# Binder design against a ParB/Sulfiredoxin domain-containing protein

Target sequence: MKEIHLSADQIITLSDYPPHHEQCLKIYFRIFQNGRGRIVPPVPVIHISTGIPFTKAHGKRAEKYNGLLTAFLESHPRAQYFLLDGTHRTTAAALTHNKVPVLLFKVDKDIKEARKLVEQGELFSLTAGGNSIKEAIKTLEKHFLKAMSFQTVIEKTERMVSEKVLPPYMTNFYNQK

Starting binder sequence: MEEKFEKLFEKAIKATSLEELEKYARRVLSLYEQNPDEFDFDRFEEMIEFIEKQSEKLIELEK

Structure prediction before any mutation:
């Protein structure tokens, strides 16, 4: 598995809104704001070439879902990475105008290696998905079928800023850059 | 959980290179991410502040 850095417009984030763990966001915001982003554990992502969470279910809701996903990908050609976990770290990176450190999962071995490192306390927590790429994509499908919407990290962050659901010092910092 | 957390923190602040500090600091943050509600947030924020200060020292030494 490989650690890379992505811009906030390249990552398709999860649908939870607004963030429900302000203390976690505060800590990562501070770390990124102070230029120490190298100590932030990378967030797990899957590239669209590895799999896209289309549904094979039948019915009008499933057709609407696949249509929304297709339209989203067509309108966001830079957004090619699905976030599996780490919505607070990605939000903090975006608020501070930093790239997001990510761990790219390509094959099942990558997930198995990452979970072993988590068990050993040497890497971040993986609370989403299963032990395989197929299970991770299925988890994303279930999540997005419930949400029926898609957004990039930067779009979600700009929405938080405009809707004033963040502490003012974070919003002020974001707007000055 | 707290015992493991404190041991990792000690290793981070005793690190003698920026690479070593970043290794243990990532593990401290990773452990926090696994169980964020099980930690005293004020203690955790204090630990991050100490790690940032040690990072500044090591950056200067490695110039």
């Amino acid at each position: 598995m490989k650690e890379i850095h992505l811009s906030a417009d390249q990552i398709i984030t999860l649908s939870d809104y607004p963030p429900h763990h302000e203390q976690c966001l505060k800590i990562y915001f501070r770390i990124f704001q102070n230029g120490r982003g190298r100590i932030v554990p990378p967030v797990p992502v899957i590239h669209i070439s590895t799999g896209i969470p289309f549904t094979k279910a039948h019915g009008k809701r499933a057709e609407k879902y696949n249509g929304l996903l297709t339209a989203f990908l067509e309108s966001h050609p830079r957004a090619q990475y699905f976030l599996l976990d780490g919505t607070h770290r990605t939000t903090a990176a975006a608020l501070t105008h930093n790239k997001v450190p990510v761990l790219l999962f390509k094959v099942d071995k990558d997930i198995k290696e990452a979970r072993k490192l988590v068990e050993q306390g040497e890497l971040f927590s993986l609370t989403a998905g299963g032990n395989s790429i197929k299970e991770a994509i299925k988890t994303l499908e279930k999540h997005f079928l419930k949400a029926m919407s898609f957004q990039t990290v930067i779009e979600k962050t700009e929405r938080m800023v405009s809707e004033k659901v963040l502490p003012p010092y974070m919003t002020n910092f974001y707007n000055q850059k | 959980m707290e015992e493991k957390f404190e041991k990792l923190f000690e290793k981070a602040i005793k690190a003698t290179s920026l690479e070593e500090l970043e290794k243990y600091a990532r593990r401290v943050l990773s452990l926090y991410e696994q169980n964020p509600d099980e930690f005293d947030f004020d203690r955790f924020e204090e630990m991050i502040e100490f790690i940032e200060k040690q990072s500044e020292k090591l950056i200067e030494l490695e110039k």

All structures and outcomes here were computed, and none was checked by experiment.

## p.Ala25Pro/p.Arg27Met

The replacements p.Ala25Pro/p.Arg27Met were predicted to be tolerated, and the starting design remained the running best. In binder helix 2, Pro25 kept alanine's contact with target Ile39, while Met27 lay against target Gly121 and Glu122 without arginine's salt bridge. The binder shifted and its Lys23 paired with Glu122, perhaps compensating.

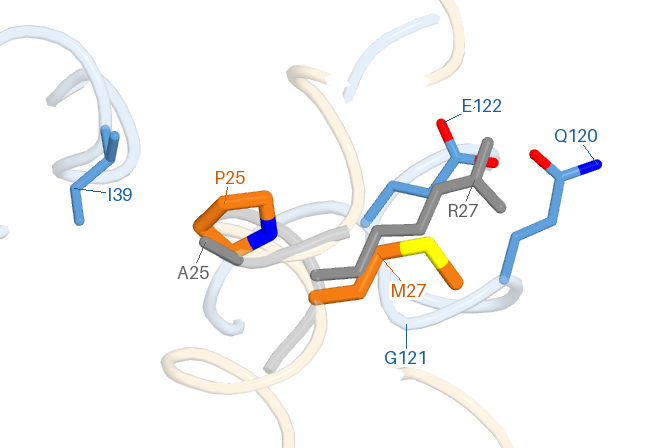
p.Ala25Pro/p.Arg27Met near target Ile39 and Glu122, with old side chains gray, new ones orange and target residues blue. Each close-up shows one of several predicted models, with close polar atoms joined by dashes; the description keeps to bonds found in a majority of the models.

## p.Ser30Gly/p.Glu52His/p.Ile59Tyr

Predicted affinity decreased with p.Ser30Gly/p.Glu52His/p.Ile59Tyr, which were dropped. Gly30 lost serine's hydrogen bond to the target Phe124 backbone. In helix 3, His52 touched target Arg36 but gave up glutamate's bonds to Arg30 and Asn34, and Tyr59 found no lasting partner. The lost polar bonds may explain the decline.

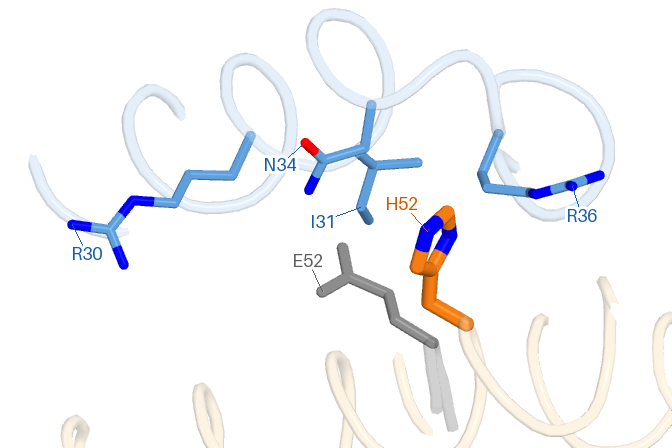
p.Glu52His beside target Arg30, Asn34 and Arg36.

## p.Phe41Met

With p.Phe41Met, the binder was predicted to bind more tightly and became the running best. Phe41 in helix 3 had touched target Gln23, Lys26 and Ile27, whereas methionine rested on Ile27. Its flexibility may have helped the helices settle, since binder Arg26 gained contact with target Pro41, and binder Ile48 with target Arg30.

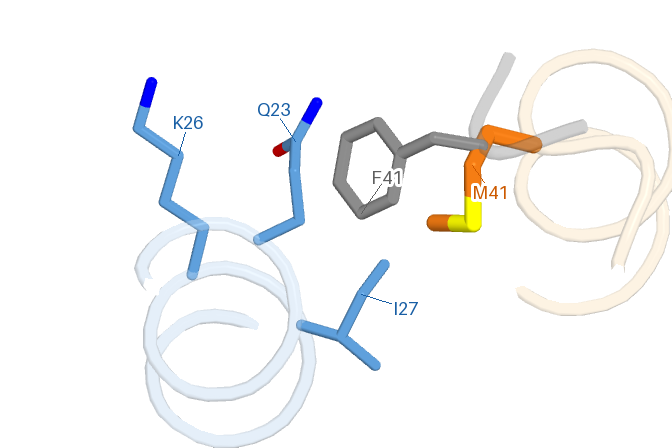
p.Phe41Met beside target Gln23, Lys26 and Ile27.

## p.Leu18Phe

The replacement p.Leu18Phe was predicted to be severely damaging and was rejected. Leu18 in helix 2 had only grazed target Arg36. The ring lay against target Arg38, while binder Asp37 lost a hydrogen bond to target His21. Bulk may fit poorly here, though the contacts hardly explain so large a loss.

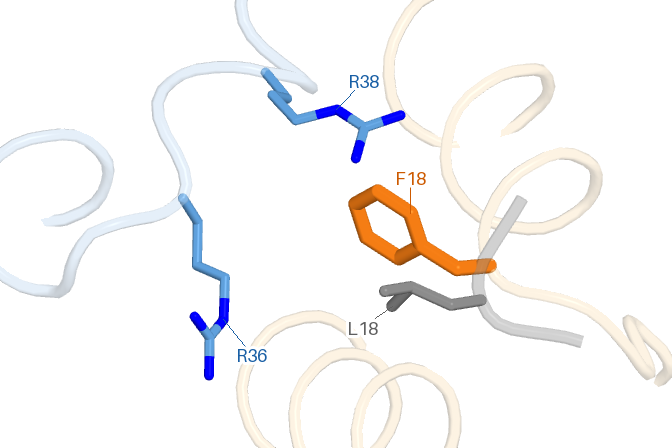
p.Leu18Phe beside target Arg36 and Arg38.

## p.Met41Asn

Predicted binding was weaker after p.Met41Asn, so methionine stayed. Asparagine touched target Gln23 instead of Ile27. A short polar side chain probably could not cover that hydrophobic residue as methionine and phenylalanine had.

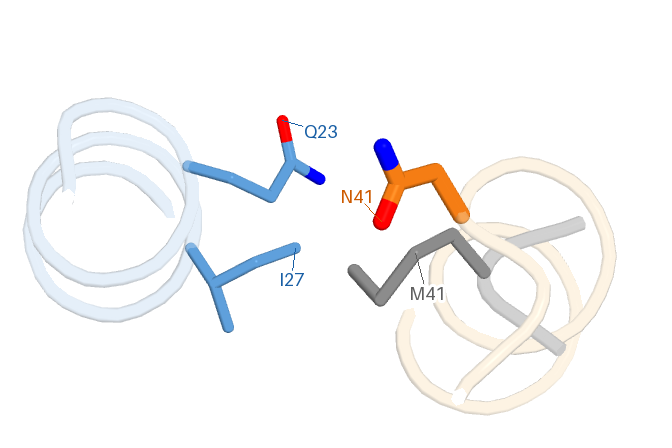
p.Met41Asn beside target Gln23 and Ile27.

## p.Gln34Glu

The trial of p.Gln34Glu left predicted affinity essentially unchanged and was not carried forward. Glutamate in helix 2 still touched target Ser125 but, lacking an amide donor, lost the hydrogen bonds to the backbone of target Val118 and Leu123. Those bonds apparently contributed little.

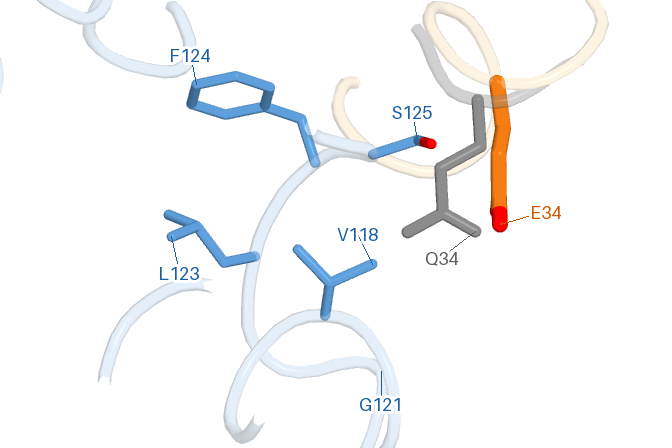
p.Gln34Glu beside target Val118, Leu123 and Ser125.

## p.Ala25Glu/p.Ser30Pro

The predicted effect of p.Ala25Glu/p.Ser30Pro was strongly negative, and neither was kept. Glu25 retained contact with target Ile39 and added a salt bridge to Arg36. Pro30 touched target Pro41, Leu123 and Phe124 but lacked serine's hydrogen bond. Proline may have strained helix 2, or the new charge may have suited Ile39 poorly.

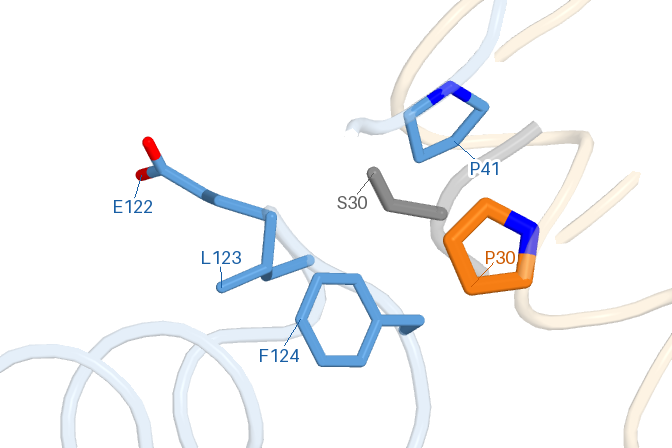
p.Ser30Pro beside target Pro41, Leu123 and Phe124.

## p.Ile59Glu

Predicted affinity increased with p.Ile59Glu, giving a new running best. Late in helix 3, isoleucine had scarcely reached target Arg36. Glutamate formed salt bridges with Arg36 and Arg38, so matching this positive patch probably accounted for the gain.

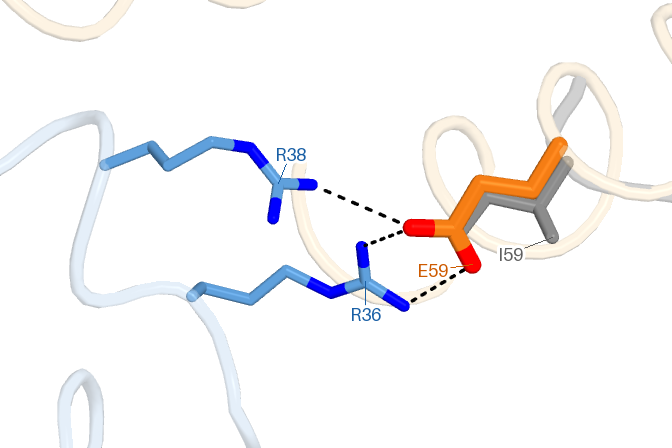
p.Ile59Glu beside target Arg36 and Arg38.

## p.Met41Phe/p.Glu52Met

The pair p.Met41Phe/p.Glu52Met was predicted to be advantageous and joined the running best. Restored Phe41 added target Lys26 to its contacts with Gln23 and Ile27. Met52 traded glutamate's polar bonds for packing against target Arg30, Ile31, Asn34 and Arg36, whose hydrocarbon portions suit a flexible nonpolar chain. Methionine had earlier outperformed phenylalanine at 41, making Met52 the likelier contributor, though it was never tested alone.

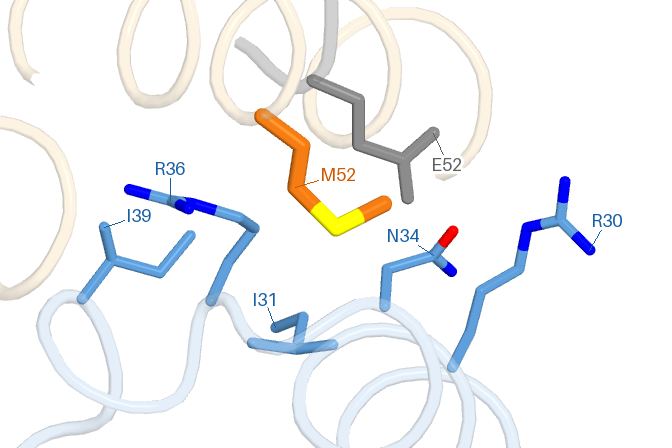
p.Glu52Met beside target Arg30, Ile31, Asn34 and Arg36.

## p.Glu49Leu/p.Glu59Ile

With p.Glu49Leu/p.Glu59Ile, the binder was predicted to bind far more weakly, so both glutamates stayed. In helix 3, Glu49 had formed a salt bridge with target Arg30, and Glu59 with target Arg36. The nonpolar substitutes only brushed these arginines, presumably leaving their charges poorly compensated.

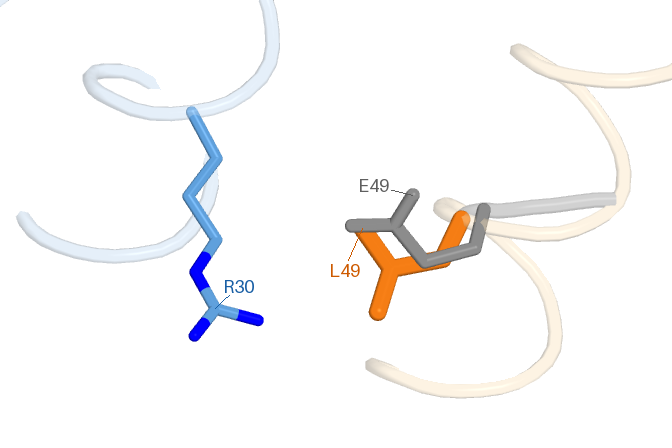
p.Glu49Leu beside target Arg30.

## p.Arg26Gln

The replacement p.Arg26Gln was predicted to be tolerated, without displacing the running best. Glutamine in helix 2 lost the salt bridge to target Glu3, the hydrogen bond to the Val40 backbone and the contact with Pro42. It still bonded to the target Arg38 backbone and lay along Ile39 to Pro41, suggesting that positive charge was dispensable.

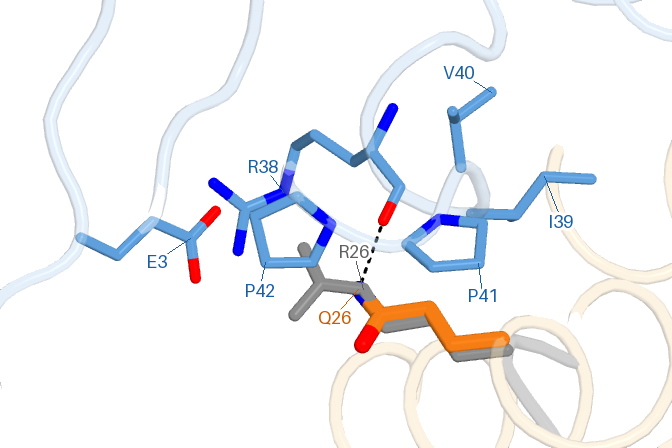
p.Arg26Gln beside target Glu3 and the stretch from Arg38 to Pro42.

## p.Leu18Ser/p.Glu22Val/p.Glu45Met

Predicted binding was stronger with p.Leu18Ser/p.Glu22Val/p.Glu45Met, and all were carried forward. Ser18 hydrogen-bonded to target Arg38, which leucine had merely touched. Val22 in helix 2 gave up a salt bridge to Arg38 but contacted both it and Ile39. Met45 in helix 3 lost the bridge to target Lys26 and spanned Ile27 and Arg30. A closer fit around Arg38 may have helped, but the contributions were not separated.

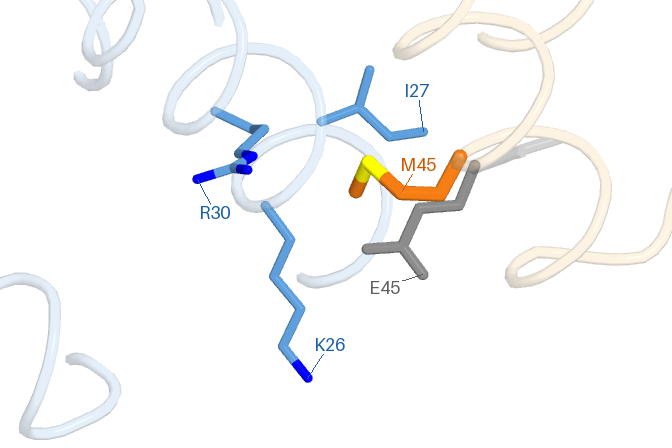
p.Glu45Met beside target Lys26, Ile27 and Arg30.

## p.Leu29Phe/p.Met45Arg/p.Glu59Leu

Predicted affinity decreased sharply with p.Leu29Phe/p.Met45Arg/p.Glu59Leu, which were discarded. Phe29 in helix 2 met the same target residues as leucine (Tyr28, Ile31, Ile39 and Pro41), but binder Arg26 lost packing nearby, possibly through crowding. Arg45 kept only the target Ile27 contact and brought positive charge into a basic region. Leu59 forfeited the salt bridges to target Arg36 and Arg38.

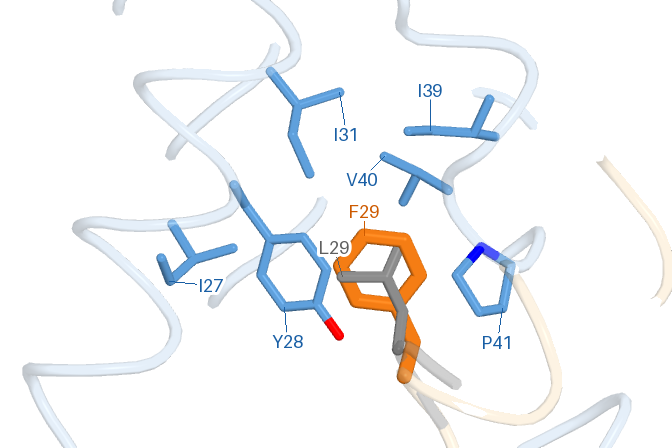
p.Leu29Phe among target Tyr28, Ile31, Ile39 and Pro41.

## p.Val22Trp/p.Arg26Met/p.Glu33Trp

The combination p.Val22Trp/p.Arg26Met/p.Glu33Trp was predicted to be highly damaging and was rejected. The binder could not be placed reliably, so its new contacts were unknown. The replacements removed Val22's fit against target Arg38 and Ile39, Arg26's polar bonds, and Glu33's bonds to target Tyr28 and Arg89. The bulky tryptophans may also have obstructed helix 2.

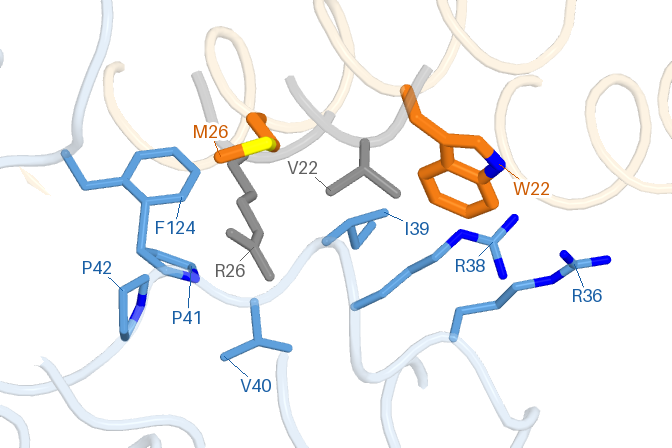
p.Val22Trp/p.Arg26Met with target Arg38, Ile39, Val40 and Pro41.

## p.Phe39Thr/p.Phe44Ala

The predicted effect of p.Phe39Thr/p.Phe44Ala was negative, and the running best stood. Neither residue at binder loop position 39 contacted the target consistently, while Ala44 in helix 3 lost most of phenylalanine's contact with target Ile27. The binder moved, separating its Ser18 and Val22 from target Arg38. The rings may have supported both interface and fold.

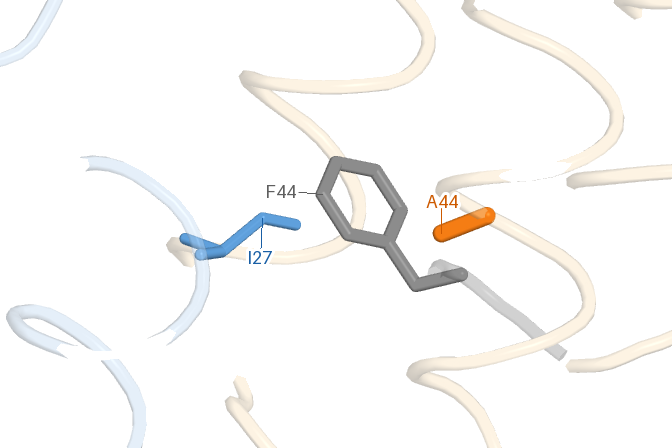
p.Phe44Ala beside target Ile27.

## p.Met45Glu

Predicted binding was about the same after the reversion p.Met45Glu, so methionine stayed. Glutamate kept the target Ile27 contact and exchanged packing against Arg30 for a salt bridge to Lys26. The earlier joint gain therefore probably owed more to binder Ser18, Val22 or both.

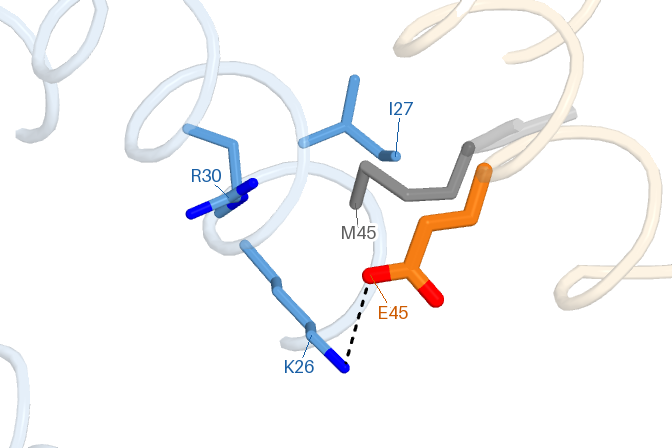
p.Met45Glu beside target Lys26, Ile27 and Arg30.

## p.Leu29His/p.Tyr32Trp/p.Glu56Ile

With p.Leu29His/p.Tyr32Trp/p.Glu56Ile, predicted binding was much weaker, and none was retained. His29 gained a hydrogen bond to the target Ile39 backbone but lost Tyr28. Trp32 in helix 2 kept target Ile27 but lost Cys24, while Ile56 in helix 3 leaned on target Arg36, which glutamate had only skimmed. Placing polar histidine in a hydrophobic patch was one plausible cause.

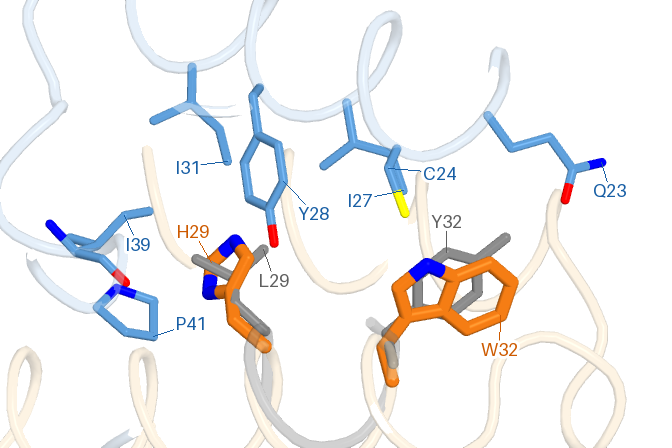
p.Leu29His/p.Tyr32Trp beside target Cys24, Ile27, Tyr28 and Ile39.

## The overall best design

The best design carried p.Leu18Ser/p.Glu22Val/p.Glu45Met/p.Glu52Met/p.Ile59Glu. It was confidently modelled and predicted to bind far more tightly than the start.

Final binder sequence: MEEKFEKLFEKAIKATSSEELVKYARRVLSLYEQNPDEFDFDRFMEMIEFIMKQSEKLEELEK

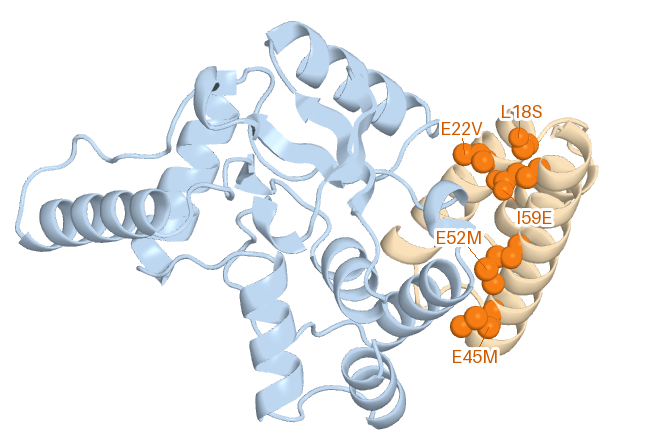
The final complex, with the target pale blue, the binder pale orange and side chains that differ from the start as orange spheres.

## What the predictions favored for this target

The predictions favored a hydrophobic center over target Ile27, Tyr28, Ile31 and Ile39, covered by binder Val22, Ala25, Leu29, Tyr32, Phe44, Ile48 and Met52, with methionine or phenylalanine at 41. Around it, they favored acids facing target arginines: Glu59 for Arg36 and Arg38 had the clearest support, alongside Glu49 for Arg30 and Glu33 for Arg89. Small binder serines at 18 and 30 supplied hydrogen bonds to target Arg38 and the Phe124 backbone.

Some binder positions allowed a choice: arginine or glutamine at 26, glutamine or glutamate at 34, and methionine or glutamate at 45.

The predictions argued against phenylalanine at 18, asparagine at 41 and nonpolar residues at 59. On evidence from combined replacements only, they also disfavored rings at 29, tryptophan at 22 or 33, glycine or proline at 30, alanine at 44, arginine at 45 and leucine at 49.